Researcher: The site on this armadillo repeat-containing protein from Neognathae mixes greasy leucines with charged and amide side chains. A binder has to cover the former without leaving the latter buried and unpaired.

The target sequence is: MEEIPPSPHSVDADALQKLIHLLKATDDPLIQEQALITLSNSAAFSVNQDIIRNLGGLSVIGGMLLDCAPAVKEKALNALNNLSMNIKNQEEIQVSLLEGKNRSN

The starting minibinder, 94 residues long, is: MSKKKKKKIDEKFKKVREWLLDVFAFLISVIKDGLDSDDTDESIKIIDAAEDLMSTMIRKAIKAAKDDDVKEELEKLEEYIYDYFQELRRKILA

Modelled complex:
């Protein structure tokens, strides 16, 4: 069965899942930064905001904030900002950030 | 406005305020962890990104609030947070 090609403003869930997995799997700050820039650009669109939340992306991004390089912090916060444009994400962002804080204790 | 209604509004604002202040306190920790006296530009970019996130969350809370008194208190909180970020920038650039 043929899939309808994605519009230029959407990314399928498989591509977003691979980006989130890459972000979890790498300790390289340059790779982390690039993955976050790509996630942030995707998160500018509401359909991707829902997909990234459903894939657990908020927990991954929020959980790295205290343990990453400064440039990675900037890009992670930018990605969370775009994701927070969706009201369903705001409570989950709070939970994800506070879970990260408790782990760093 | 009745005393009962005002008490209910205070309870709603208290929960939203605590939620926003918890996020704000954590973001301050992230900023302080990321400060680099040798890279002032990146330190400012982190502050800008944190402020943008707080502004988005507060403005969504303001839009969702149905009570004008709650909206007004959230706007006062927004102003306080803005002033805090401005003071933080001033210290870094000093």
């Amino acid at each position: 069965m043929e899939e309808i090609p994605p519009s230029p403003h959407s990314v399928d869930a498989d591509a977003l899942q691979k980006l989130i997995h890459l972000l979890k799997a790498t300790d390289d700050p340059l790779i982390q930064e690039q993955a976050l820039i790509t996630l942030s650009n995707s998160a500018a669109f509401s359909v991707n905001q829902d997909i990234i939340r459903n894939l657990g992306g908020l927990s991954v991004i929020g959980g790295m904030l205290l343990d990453c390089a400064p440039a990675v912090k900037e890009k992670a916060l930018n990605a969370l900002n775009n994701l927070s444009m969706n009201i369903k994400n705001q409570e989950e962002i709070q939970v994800s950030l506070l879970e990260g804080k408790n782990r760093s204790n | 406005m009745s005393k009962k209604k005002k008490k209910k509004i205070d309870e709603k604002f208290k929960k939203v305020r605590e939620w926003l202040l918890d996020v704000f306190a954590f973001l301050i920790s992230v900023i302080k962890d990321g400060l680099d006296s040798d890279d002032t530009d990146e330190s400012i970019k982190i502050i800008d990104a944190a402020e943008d996130l707080m502004s988005t969350m507060i403005r969504k809370a303001i839009k969702a609030a149905k009570d004008d008194d709650v909206k007004e208190e959230l706007e006062k909180l927004e102003e306080y947070i803005y002033d805090y970020f401005q003071e933080l920038r001033r210290k870094i650039l000093a």

Modeller: Every structure and binding effect here is a computed estimate, with no measurement behind it.

Researcher: Binder Glu42, in helix 2, lies against target Pro70 and Ala71, near the like-charged Glu74. Is E42R predicted to make the binder stickier?

Modeller: No, it is predicted to be far less sticky. Arg42 keeps both contacts and forms a salt bridge with Glu74, but approaches target Lys75, while binder Ile46 loses target Lys73. Those costs may outweigh the bridge.

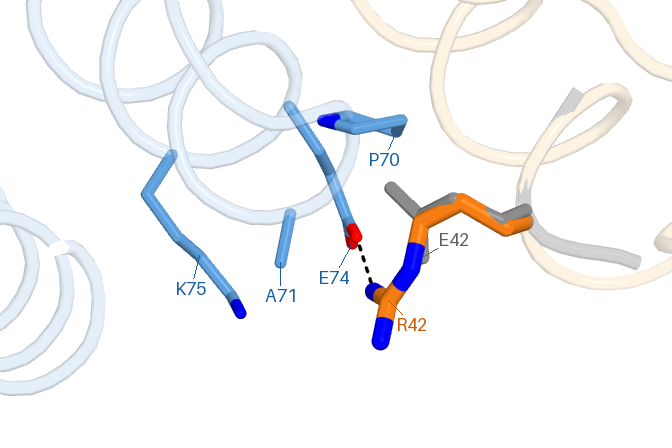
E42R, with the old side chain gray, the new one orange, and target Pro70, Ala71, Glu74 and Lys75 blue. Throughout, dashed lines are the polar contacts of just the one model drawn; only those that persist from model to model count as bonds in the text.

Researcher: Binder Leu27, in helix 1, only grazes target Leu77 and Leu97. Does L27A give better predicted affinity than the parent sequence, the best design so far?

Modeller: No, much poorer predicted affinity, with no reliable placement on the target. Leucine may support the binder's own helix packing, which its slight target contact would not reveal.

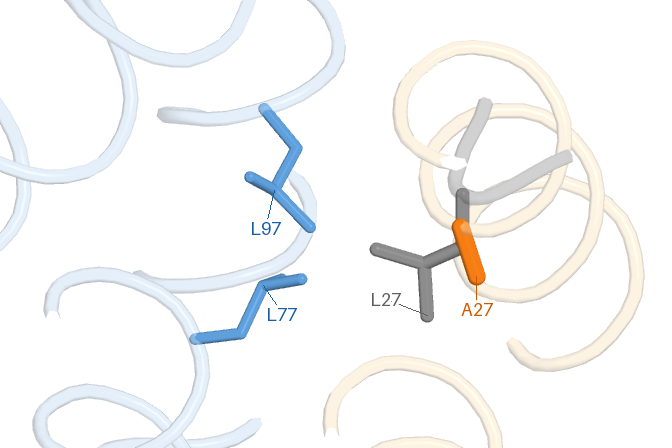
L27A overlaid on the parent pose, beside target Leu77 and Leu97.

Researcher: Binder Asp33, in helix 1, forms a salt bridge with target Lys73. Is D33Y modelled as a stronger binder or a weaker one?

Modeller: A much weaker one in the model, with an uncertain binding mode. Tyrosine is bulky and neutral, so losing the charge pair is a plausible cause.

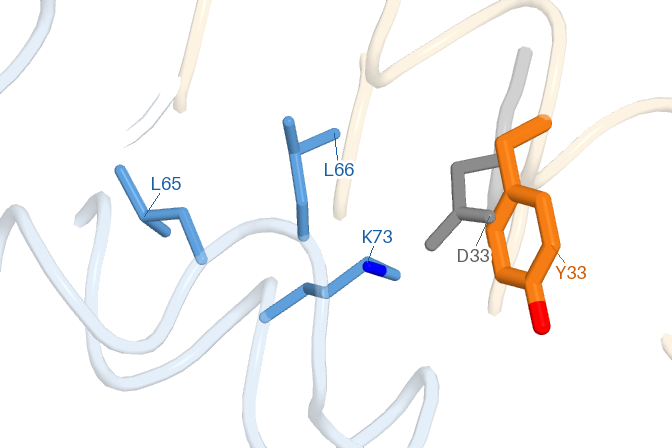
D33Y overlaid on the parent pose, beside target Leu65, Leu66 and Lys73.

Researcher: In helix 2, binder Ile46 touches target Pro70, Lys73 and Glu74. Binder Thr56 hydrogen-bonds to target Asn81 and touches Ser84 and Met85. Is I46W with T56Y a predicted upgrade?

Modeller: No, a large predicted downgrade, and no convincing complex emerges. Either ring could crowd the interface, but their effects cannot be separated.

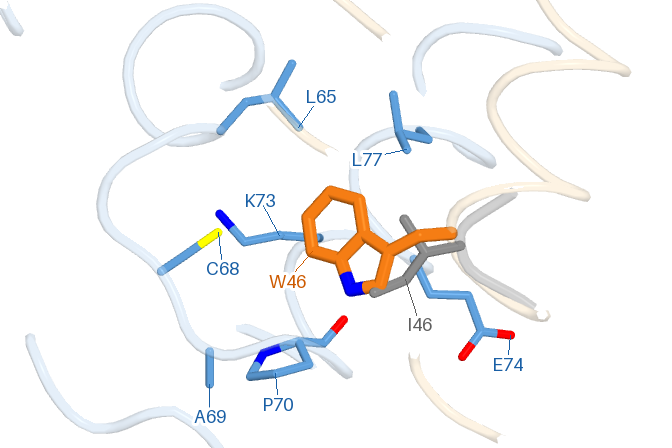
I46W overlaid on the parent pose, near target Pro70, Lys73, Glu74 and Leu77.

Researcher: Binder Leu53, in helix 2, rests against target Leu80 and Asn81. Is L53Y expected to make the binder stickier?

Modeller: No, it is expected to be far less sticky, and its placement is unresolved. The longer, rigid phenol probably fits poorly where leucine sits.

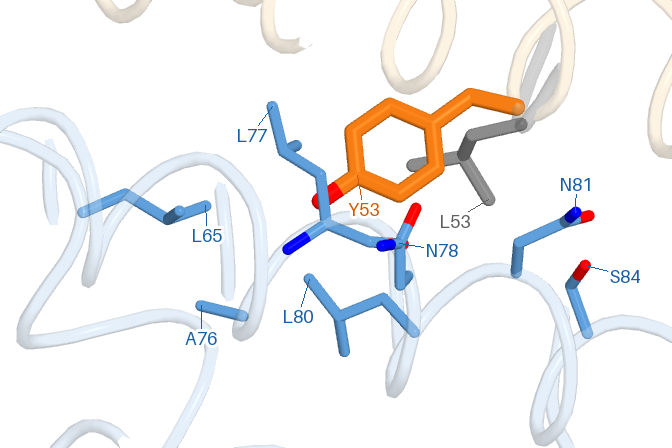
L53Y overlaid on the parent pose, near target Leu77, Leu80 and Asn81.

Researcher: Does L53N, putting an amide by the same target Leu80 and Asn81, improve predicted affinity?

Modeller: No, predicted affinity is much poorer, again without a dependable arrangement. Asparagine is close to leucine in shape but polar, suggesting that this position needs hydrophobicity as well as fit.

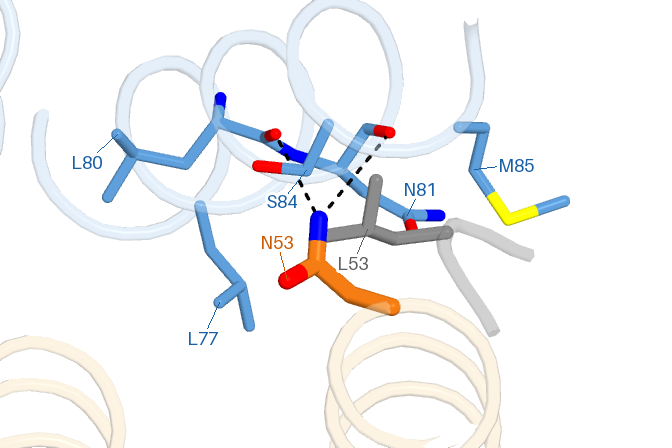
L53N near target Leu77, Leu80, Asn81 and Ser84.

Researcher: Binder Ala49, in helix 2, touches target Leu77. Should we expect the A49I variant to be stronger or weaker?

Modeller: Much weaker, by prediction. Ile49 reaches target Glu74 and Asn78 as well as Leu77, but binder Glu42 loses target Ala71, and binder Thr56 loses target Met85. The added bulk may wedge the helix away.

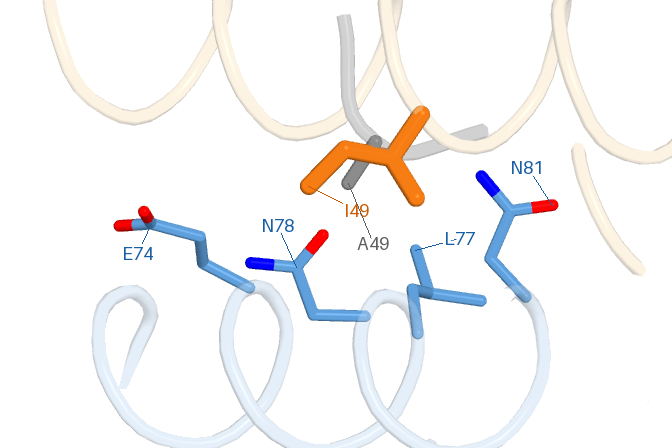
A49I among target Glu74, Leu77, Asn78 and Asn81.

Researcher: Binder Leu53 meets target Leu80 and Asn81. Further along helix 2, Lys60 touches target Met85 and Gln90 and hydrogen-bonds to the Met85 backbone. Is L53G with K60S a computed upgrade?

Modeller: No, a steep computed downgrade, with no trustworthy docking. Both substitutions remove packing surface, and glycine can destabilize a helix, so either could be responsible.

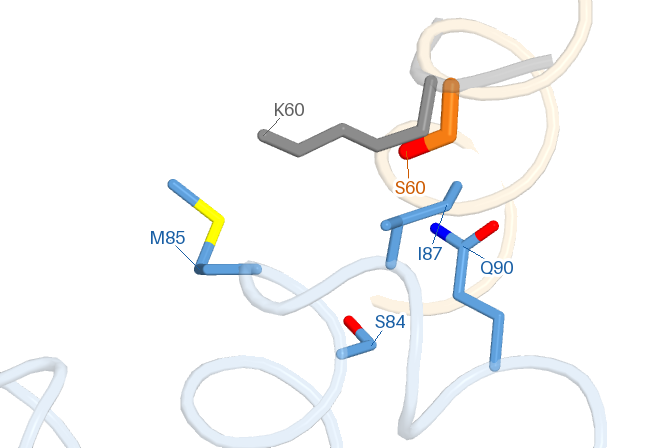
K60S overlaid on the parent pose, near target Ser84, Met85, Ile87 and Gln90.

Researcher: E42F replaces the binder's acid beside target Pro70, Ala71 and Glu74. Is it predicted to be stickier?

Modeller: No, far less sticky in the prediction, and its position is uncertain. Both arginine and phenylalanine remove the apparent repulsion with Glu74 and fare badly, so glutamate may contribute something the contacts don't explain.

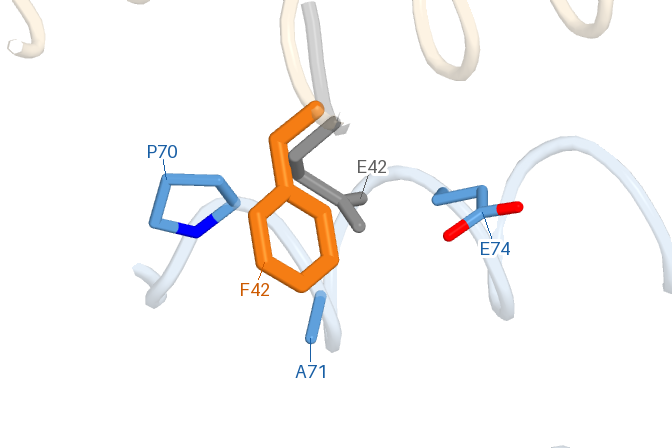
E42F beside target Pro70, Ala71 and Glu74.

Researcher: Binder Val30, in helix 1, sits against target Leu65, Leu66 and Lys73. Does V30I give better modelled affinity?

Modeller: No, much poorer modelled affinity. Ile30 keeps target Leu65 and gains Leu77, but loses Leu66 and Lys73. Even one extra carbon may disturb a close fit.

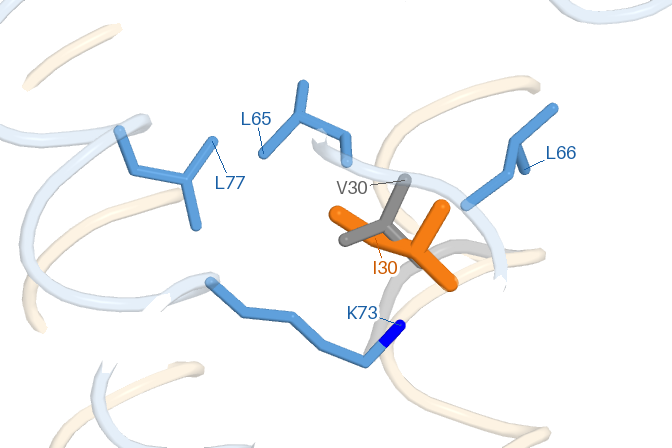
V30I among target Leu65, Leu66, Lys73 and Leu77.

Researcher: In helix 1, binder Asp22 touches target Leu98, while binder Ala25 has no consistent target partner. Is D22S with A25E predicted to bind more strongly or more weakly?

Modeller: More strongly, by prediction, and this variant becomes the parent sequence. Ser22 trades the Leu98 contact for a hydrogen bond to target Gln94, while Glu25 finds no lasting partner. That bond, or removing a charge beside leucine, could help, but neither substitution is assessed alone.

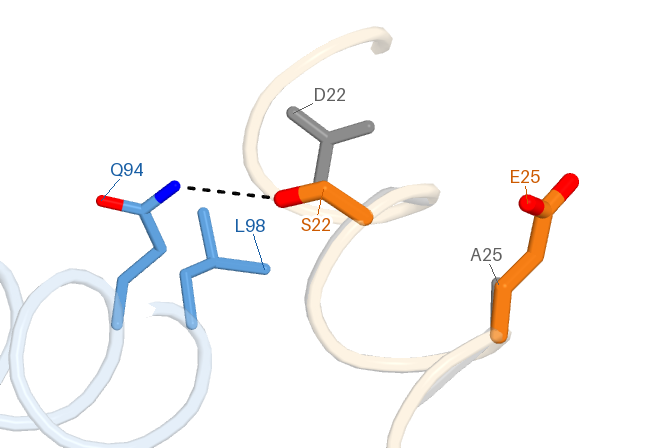
D22S and A25E, with target Gln94 and Leu98.

Researcher: Binder Phe26, in helix 1, covers target Leu65, Leu66, Leu97 and Lys101. Binder Lys45, in helix 2, lies against target Glu74. Is F26H with K45R an expected upgrade?

Modeller: No, a large expected downgrade, without a credible bound structure. Smaller, more polar histidine may cover the leucines poorly, though arginine could also contribute.

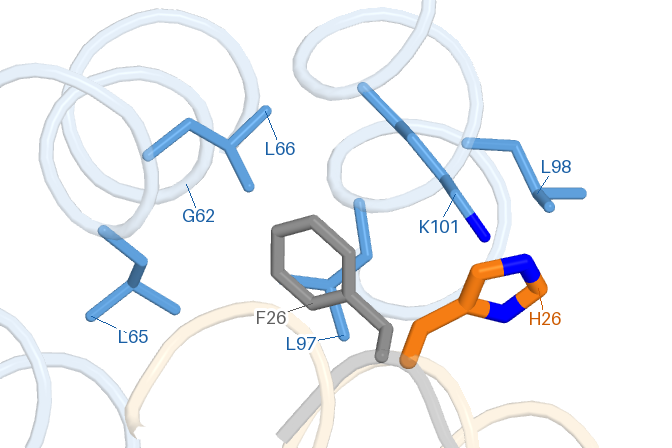
F26H near target Leu65, Leu66, Leu97 and Lys101.

Researcher: Binder Thr56 hydrogen-bonds to target Asn81 and touches Ser84 and Met85. Is T56V modelled as stickier?

Modeller: Yes, it is modelled as stickier and joins the parent sequence. Val56 touches target Ser84 and Gln90, and target Asn81 now makes backbone hydrogen bonds with binder Ala49 and Leu53. Binder Val23 gains target Leu98, although binder Trp19 loses target Gln90, and binder Ser22 and Lys60 lose their hydrogen bonds. Swapping hydroxyl for methyl at nearly constant size may let the helices settle better.

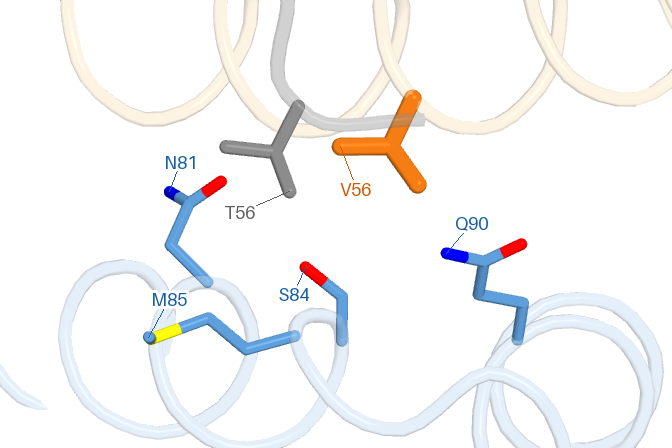
T56V near target Asn81, Ser84, Met85 and Gln90.

Researcher: Binder Ile46 contacts target Pro70, Lys73 and Glu74, and binder Val56 contacts target Ser84 and Gln90. Does I46T with V56I improve computed affinity?

Modeller: No, computed affinity is far poorer, and the binding mode is unclear. Threonine may provide too little nonpolar surface, or isoleucine too much bulk.

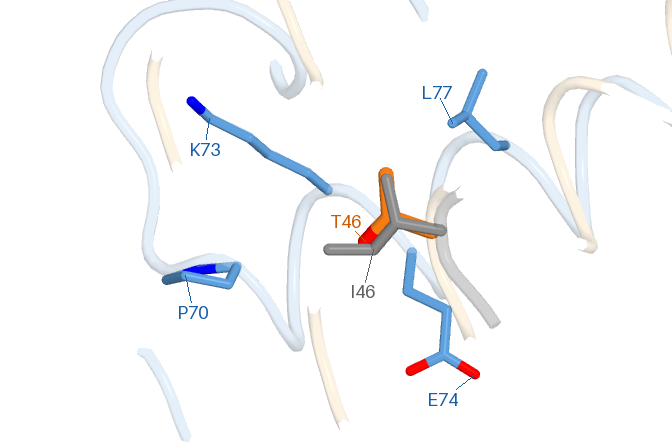
I46T near target Pro70, Lys73, Glu74 and Leu77.

Researcher: K45F changes the binder lysine lying against target Glu74. Is this variant expected to be stronger or weaker?

Modeller: It is expected to be much weaker, with no settled orientation. A positive charge may be useful beside that acid, although the parent sequence shows no salt bridge there.

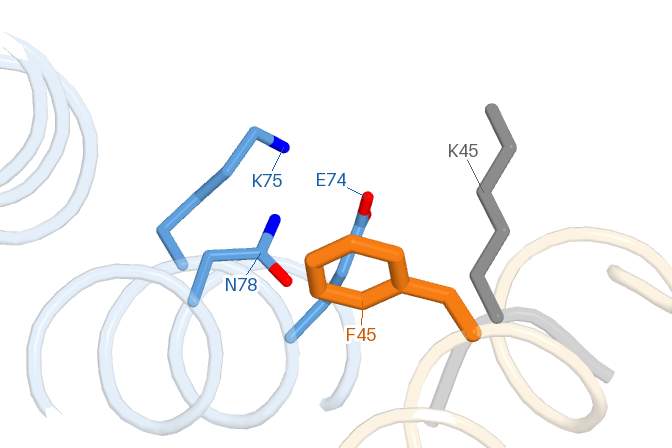
K45F overlaid on the parent pose, near target Glu74, Lys75 and Asn78.

Researcher: In the current parent sequence, binder Val30 still touches target Leu65, Leu66 and Lys73. Is V30I a predicted upgrade in this setting?

Modeller: No, again a large predicted downgrade, this time without a reliable complex. The same result on two backgrounds suggests that space here is tight.

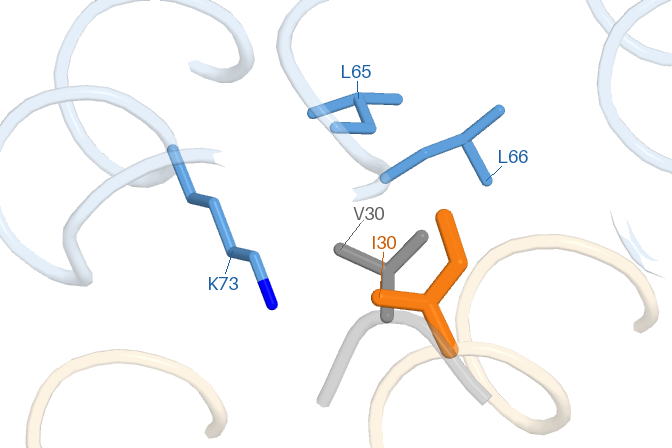
V30I beside target Leu65, Leu66 and Lys73.

Researcher: Binder Val23, in helix 1, touches target Gln94 and Leu98. Is V23I expected to make the binder stickier?

Modeller: Yes, it is expected to be stickier, and is kept. Ile23 retains both contacts and reaches target Leu97, as binder Leu53 now does too. Binder Lys60 gains a salt bridge with target Glu91 and a hydrogen bond to Gln94. The extra carbon probably fills spare room by the leucines.

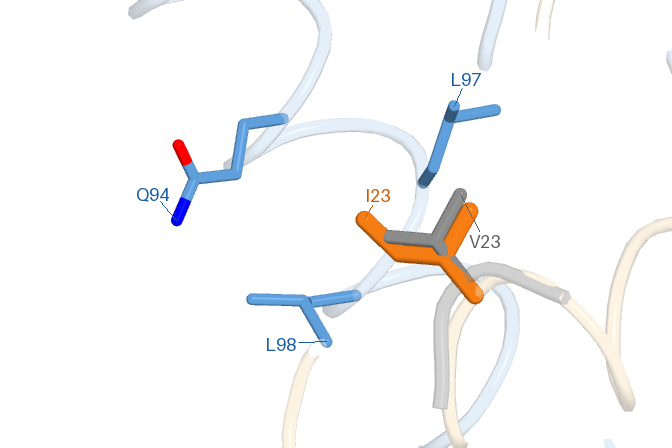
V23I beside target Gln94, Leu97 and Leu98.

Researcher: Which design comes out best overall?

Modeller: The one carrying D22S, V23I, A25E and T56V. It is predicted to bind far better than the starting design, with a confidently modelled interface in which binder Glu25 also forms a salt bridge with target Lys101.

Its sequence is: MSKKKKKKIDEKFKKVREWLLSIFEFLISVIKDGLDSDDTDESIKIIDAAEDLMSVMIRKAIKAAKDDDVKEELEKLEEYIYDYFQELRRKILA

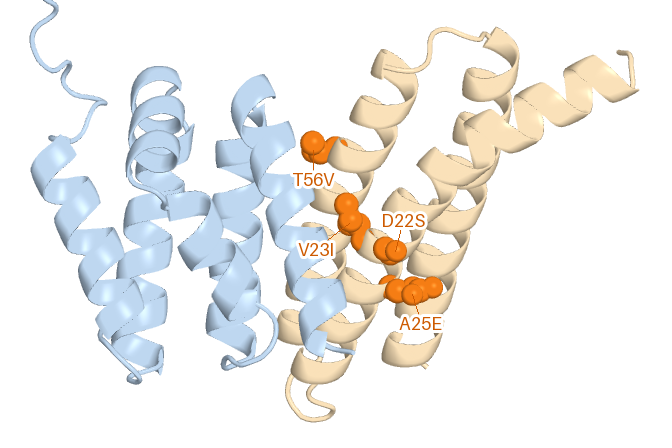
The final complex, with the target pale blue, the binder pale orange and the substituted side chains as orange spheres.

Researcher: What does this target want from a binder?

Modeller: The predictions favor two helices with closely fitted nonpolar side chains. Binder Trp19, Ile23, Phe26 and Val30 cover target Leu65, Leu66, Leu97 and Leu98. Binder Ile46, Ala49, Leu53, Val56 and Met57 form the second strip, crossing target Leu77 and Leu80.

Around that core they favor complementary charges: binder Asp33, Glu25 and Lys60 pair with target Lys73, Lys101 and Glu91, respectively. They also favor retaining binder Leu27, Glu42 and Lys45, whose contacts understate their apparent value.

They disfavor extra bulk at binder positions 30 and 49, a polar replacement for Leu53, and aromatic rings at 33, 42, 45 or 53. Size preferences are local: valine to isoleucine improves predicted binding at 23 and sharply weakens it at 30.